# Fitting a minibinder to the strand edge of a DUF3467 protein

A proline, the first of an adjacent pair in a short loop, was the landmark of this site on the DUF3467 domain-containing protein from Saganbacteria. An 87-residue minibinder gathered nonpolar side chains around it and laid a strand along the target's sheet.

Target sequence: MENKESKIEIEVGSEVVGGKYSNLAVISHNENEFIMDFIFAHPPKGKVNARVIMSPSHAKQFLKALKENVEKYEQKTGDTKKPPEPPAIGIEFSKN

Starting binder: GEEEEEEEEEEEVDIDFEEAKREIEKAAEEFKEYLKGKGIEADVVADDDFYRIVREILENGDMSPEEIVEFFAELLQEIADALIAFQ

Here is the predicted structure of the unmutated complex.
Amino acid sequence: MENKESKIEIEVGSEVVGGKYSNLAVISHNENEFIMDFIFAHPPKGKVNARVIMSPSHAKQFLKALKENVEKYEQKTGDTKKPPEPPAIGIEFSKN
Amino acid sequence: GEEEEEEEEEEEVDIDFEEAKREIEKAAEEFKEYLKGKGIEADVVADDDFYRIVREILENGDMSPEEIVEFFAELLQEIADALIAFQ
Repeated sequence: MENKESKIEIEVGSEVVGGKYSNLAVISHNENEFIMDFIFAHPPKGKVNARVIMSPSHAKQFLKALKENVEKYEQKTGDTKKPPEPPAIGIEFSKN
Repeated sequence: GEEEEEEEEEEEVDIDFEEAKREIEKAAEEFKEYLKGKGIEADVVADDDFYRIVREILENGDMSPEEIVEFFAELLQEIADALIAFQ
């Protein structure tokens, strides 16, 4: 088989396909990058399962997406928590 | 009786758990301050599952509150060393 017409290779390694549970994390940054360490801690043992490095711009977009996804989850679980109120000054926020 | 002993043991575990949680939070704050002095802004996020595991360990008597806090502080120090080395 001489070729595949796909020009993009995407791989999900066997170590990643099942995912890694995380119950502890360290989120940090310096001037250049954000670093997210995802940890599973079960004393007396702990393991950093993933270290993810993001540009500040990507981290900002990640935060926005995560917030929106958590809000959708909370709505589906029937949580009685009130959605955030819009600002009193009449400025309309984008809901994306 | 046995029922009274179980209730007393549960209350003692609750006290140990609250002590451990307080010291874990303090260790996390010390970690953040230490890294801030190194030019790294860091936050520690601990899930309810981690605290559930801590309570279970205390209930089973597998570790003391002090041993759990020492583990947590050592874990954070390892992470701090790795973050500093990454710079």

Every structure and every effect on binding here was computed, not measured.

The binder's strand made backbone hydrogen bonds along the target from Asn23 to His29. Its second helix met the target loop around Pro43, and its third crossed the face of the sheet. Each round made replacements in the parent sequence, the best design up to that point.

## The paired strand and its surroundings

We began with D43N and I79V, which left predicted affinity about the same. Binder Asn43 kept the backbone hydrogen bond to target Ile27 and added contact with Phe93. On the third helix, the shorter Val79 held target Val26 but lost Ile39. Neither replacement was kept.

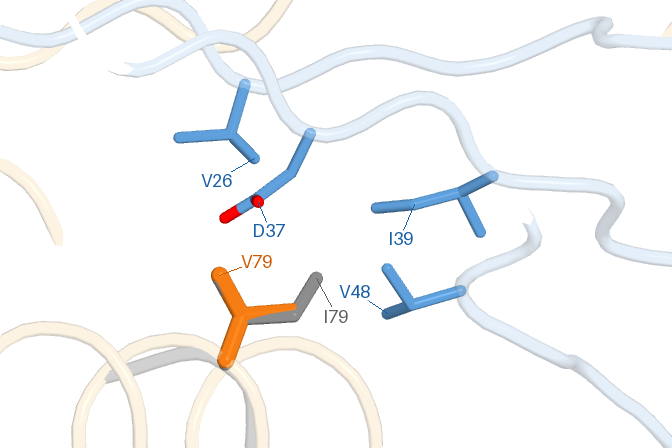
I79V near target Val26, Ile39 and Val48, with the old binder overlaid on the new pose: old side chain gray, new orange, target residues blue. Dashes in these pictures mark polar contacts in a single prediction; some don't hold up in repeat predictions, and the text doesn't count them.

Round two, I40M with A42I, was expected to reduce affinity. Binder loop residue 40 stayed peripheral, grazing target His29, while strand residue Ile42 lay against target Ser28 as alanine had. Such similar contacts did not explain the loss.

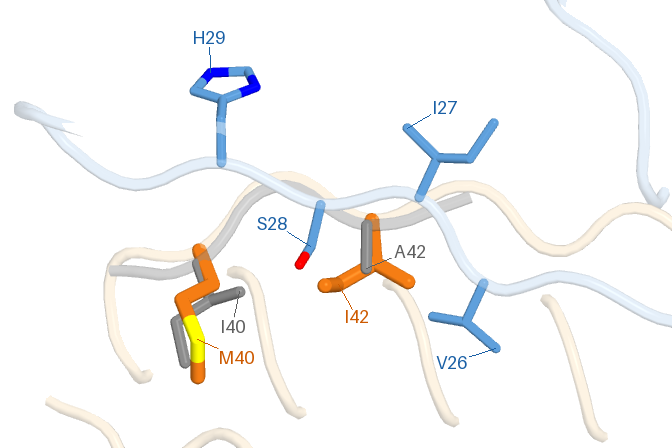
A42I and I40M overlaid beside target Val26 through His29.

V44M and I53Y together lowered predicted affinity too. On the binder's strand, Met44 pressed against target Leu24 and Val26, which valine had only brushed. On the second helix, Tyr53 kept target Phe40 and His42 as neighbours. More contact evidently did not guarantee a better fit.

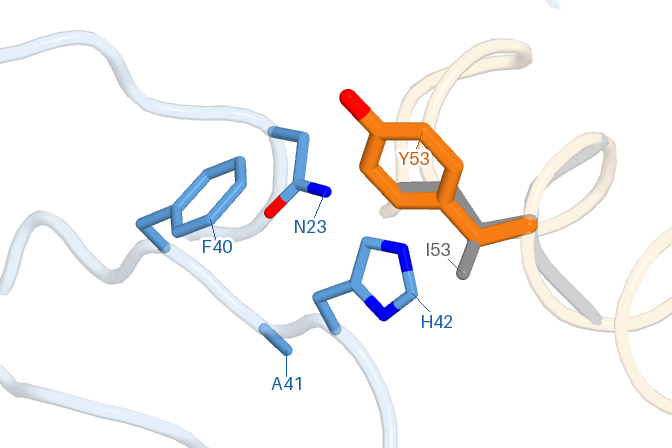
I53Y overlaid near target Phe40 and His42.

## The face of the sheet

Round four introduced A46I and F86M, a pair expected to enhance affinity. Binder strand residue Ile46 rested on target Leu24, which alanine had scarcely reached, and binder Phe50 gained that leucine too. At the end of the third helix, Met86 kept target Ile35 and Ile53 and added Arg51. Better burial of the leucine or the fit of a flexible methionine may have helped. Both replacements entered the parent sequence.

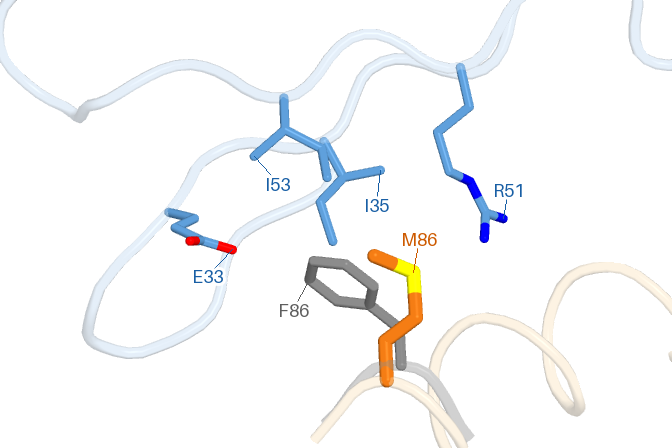
F86M among target Ile35, Arg51 and Ile53.

With L83H and M86Q, affinity was expected to hold steady. On the third helix, His83 formed hydrogen bonds to target Ser28 and Asp37, while Gln86 let go of target Arg51 and Ile53. Polar gains may have offset lost packing, and the parent sequence stood.

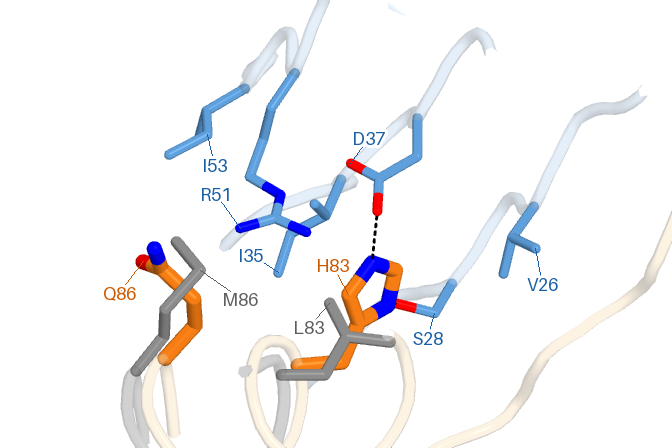
L83H and M86Q near target Ser28, Ile35, Asp37 and Arg51.

Next came I46T and L76N, expected to reduce affinity. Binder Thr46 still met target Leu24, but binder Phe50 no longer did, and Asn76 on the third helix lost a light touch on target Val26. Both replacements put polar groups near nonpolar ones, a plausible cost.

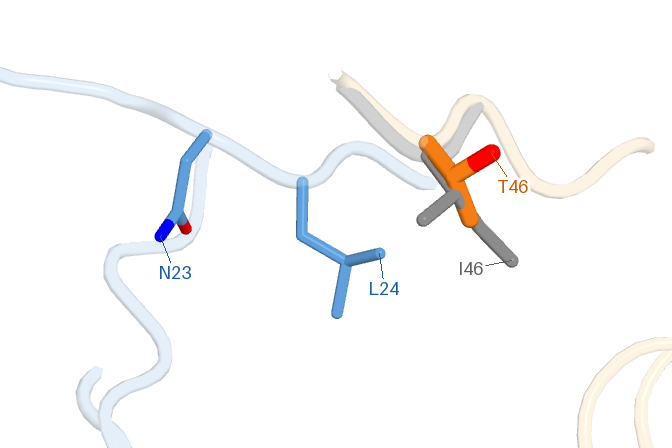
I46T beside target Asn23 and Leu24.

Round seven paired V44N with L75K, and predicted affinity fell sharply. Binder Val44 had skimmed target Ala25 and Val26, and Leu75, on the third helix, had bordered target Leu24, Ile39 and Ala41. The variant could not be placed reliably, so its contacts were unknown. Burying an amide or a charge there may have been costly.

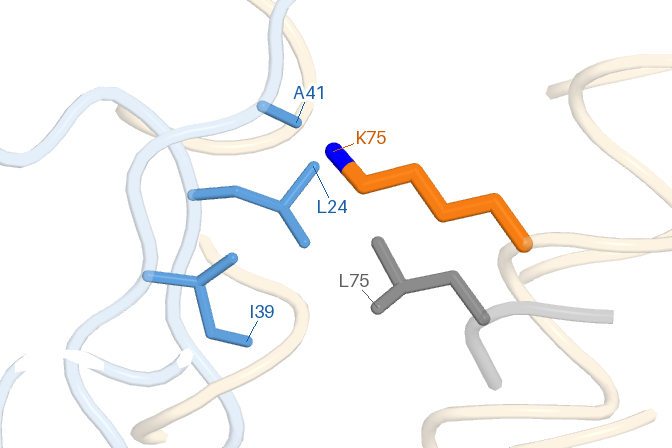
L75K, laid onto the earlier design's pose, near target Leu24, Ile39 and Ala41.

## The strand's end and the proline loop

A42M with L76Y was expected to reduce affinity greatly. Binder Met42 reached beyond target Ser28 to Val26, while binder Phe31 lost its contact with that valine, and Tyr76 found no lasting partner on the target. The larger side chains may have disturbed the binder's own packing.

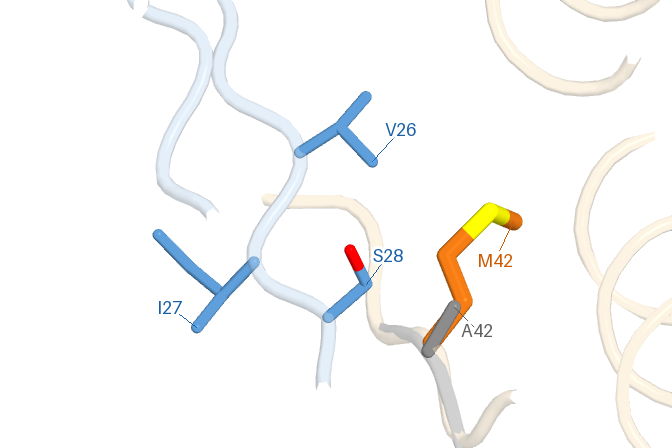
A42M overlaid beside target Val26, Ile27 and Ser28.

In round nine, E41I and L75M made little difference to predicted affinity and were set aside. Binder strand residue 41 kept its packing and backbone hydrogen bond with target His29. Met75 settled against target Leu24 and binder Ile79 gained target Val48, without evident benefit.

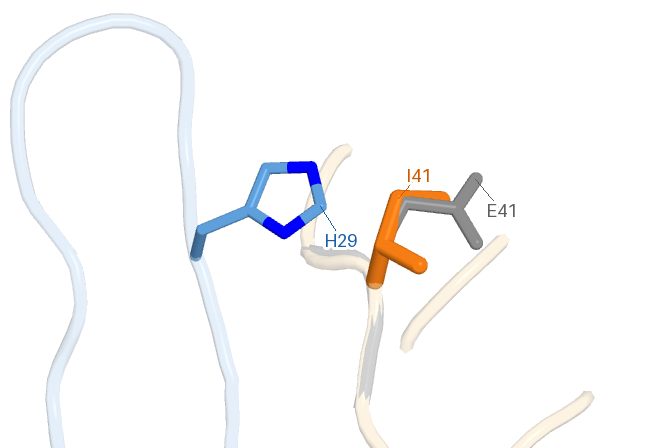
E41I beside target His29.

A42R and I53T brought a large expected reduction in affinity. Binder Arg42 still met target Ser28, and Thr53 still met target His42. As with methionine at 42, however, binder Phe31 lost target Val26, suggesting that a long side chain there crowded the first helix.

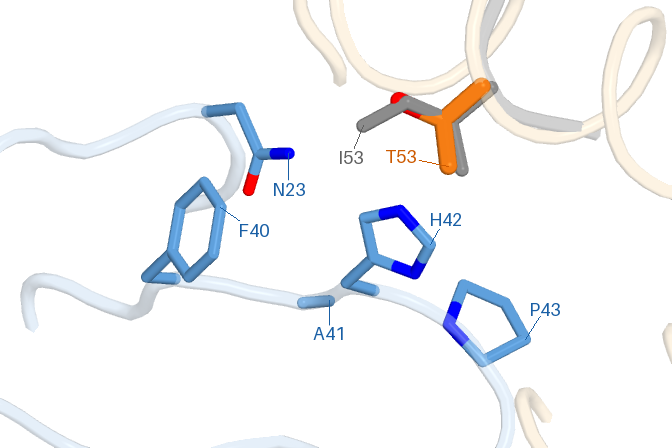
I53T near target Phe40, His42 and Pro43.

For E41R with I57V, the prediction was essentially unchanged affinity, and the parent sequence stayed. Binder Arg41 preserved the bond to target His29, as a backbone interaction would allow. On the second helix, the smaller Val57 drew back from target Pro43.

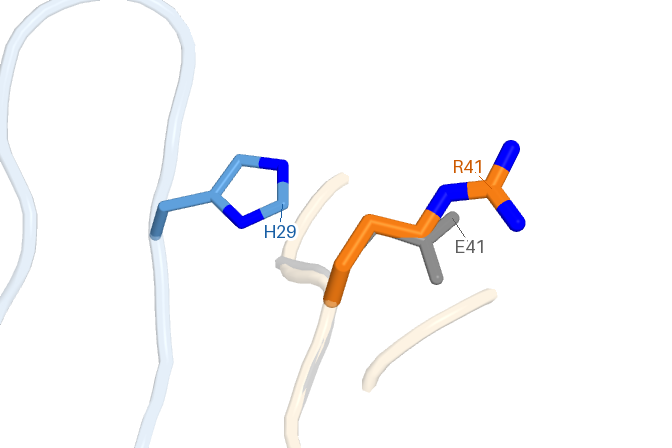
E41R beside target His29.

Round twelve, F31W with F50M, was expected to reduce affinity. Binder Trp31 retained target Val26. On the second helix, Phe50 had spanned target Asn23, Leu24, Ala41 and Pro43, whereas methionine held only Asn23. Losing the broad ring probably mattered, though the tryptophan could have contributed.

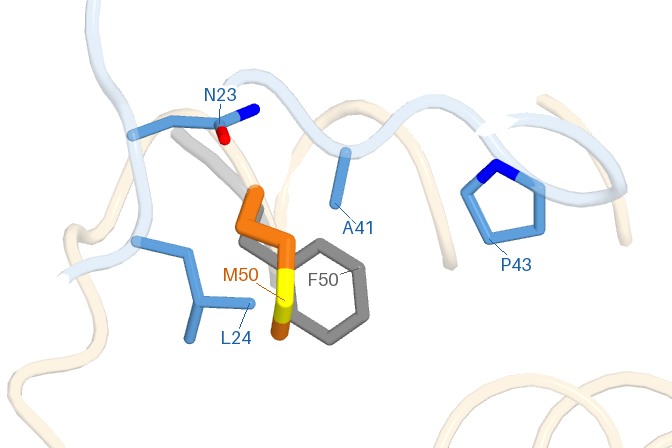
F50M among target Asn23, Leu24, Ala41 and Pro43.

Combining E41R and L75M left expected affinity about where it was. Once more, binder residue 41 held target His29 and Met75 moved onto target Leu24. Both seemed tolerated, but neither was carried forward.

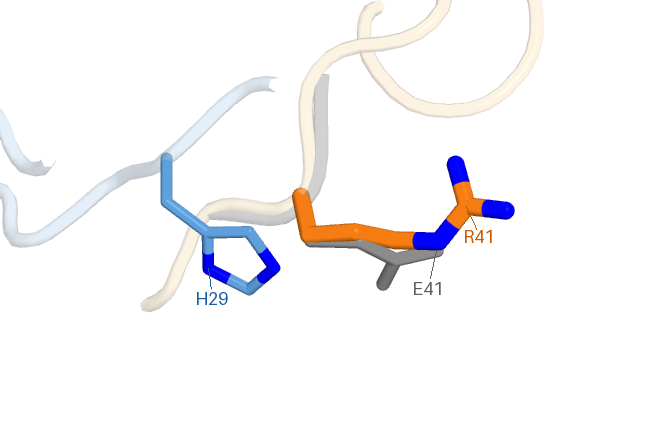
E41R next to target His29.

## The second and third helices

Round fourteen brought D49N and A82T, which were expected to enhance affinity. On the second helix, Asn49 shed a negative charge while keeping aspartate's contact with target Tyr21 and hydrogen bond to Asn23. On the third, Thr82 hydrogen-bonded to target Arg51, which alanine had hardly reached. Either change could have helped. Binder Ile79 also gained target Val48, but that had happened in neutral rounds too. Both replacements joined the parent sequence.

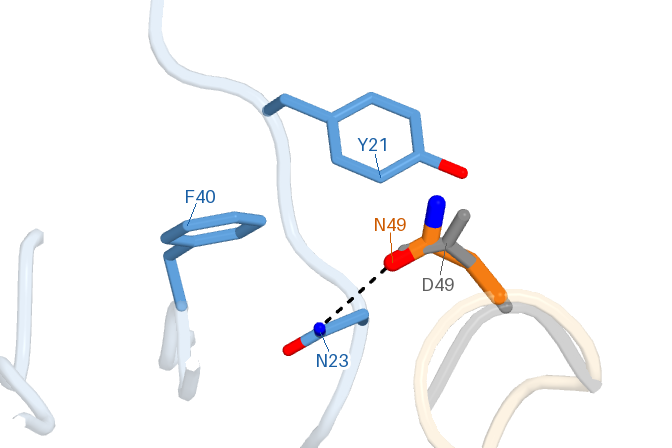
D49N near target Tyr21, Asn23 and Phe40.

Predicted affinity dropped with F50M and I53R. Binder Arg53 added a hydrogen bond to target His42, but Met50 again held only target Asn23, and binder Asn49 lost target Tyr21 and Asn23. The new bond apparently could not make up for this loosening.

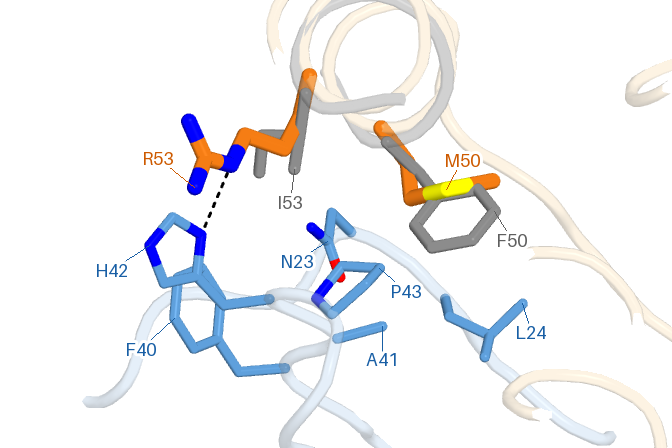
I53R and F50M near target Asn23, Leu24, His42 and Pro43.

F50Q with L76R was expected to reduce affinity substantially. Binder Gln50 hydrogen-bonded to target Asn23 and the backbone of Ala41, but gave up Leu24 and Pro43. Arg76 made no stable target contact, and binder Asn49 traded its earlier contacts for a hydrogen bond to target Tyr21. Polar bonds seemed a poor substitute for the ring, although the arginine may also have unsettled the binder.

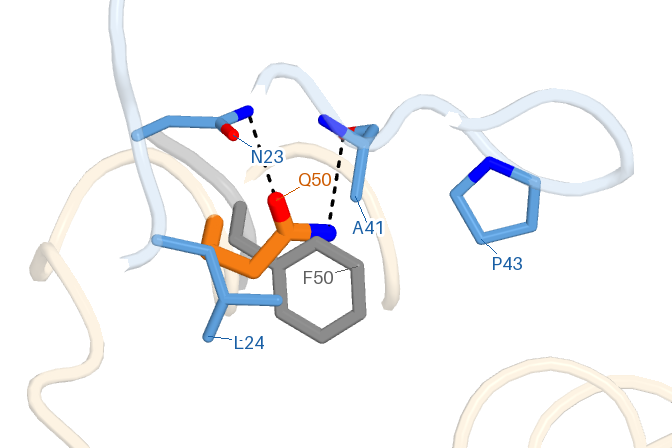
F50Q among target Asn23, Leu24, Ala41 and Pro43.

## The interface as a whole

The best design came from round fourteen and carried A46I, D49N, A82T and F86M. Its interface was confidently modelled, and its predicted affinity exceeded that of the starting binder.

Final binder: GEEEEEEEEEEEVDIDFEEAKREIEKAAEEFKEYLKGKGIEADVVIDDNFYRIVREILENGDMSPEEIVEFFAELLQEIADTLIAMQ

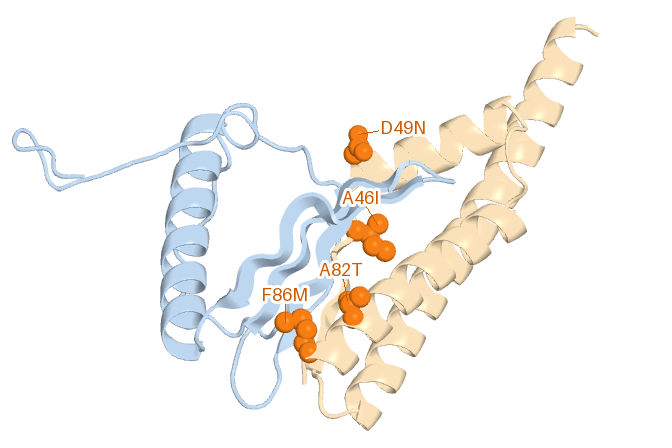
The final complex, with the target pale blue, the binder pale orange and side chains that differ from the start as orange spheres.

So what did this target want? Replacements always came in pairs, so the preference at any one position remained an inference. The predictions favored a binder strand paired with target Asn23 through His29, with freedom of side chain at binder position 41, a small alanine at 42, and isoleucine at 46 to cover target Leu24.

Around target Pro43, they favored the binder's aromatic Phe50, with Ile53 nearby on target His42. Binder Met63 and Phe71 also covered this loop but were never varied. Across the sheet, the favored design put nonpolar Phe31, Ile79 and Met86 on the target's valines and isoleucines, flanked by neutral hydrogen-bonding groups: Asn49 for target Asn23 and Thr82 for target Arg51.

The predictions went against designs that enlarged binder position 42, replaced Val44, Phe50, Ile53 or Leu76, or put lysine at 75. Above all, they favored adding hydrogen bonds at the rim while leaving the nonpolar centre intact.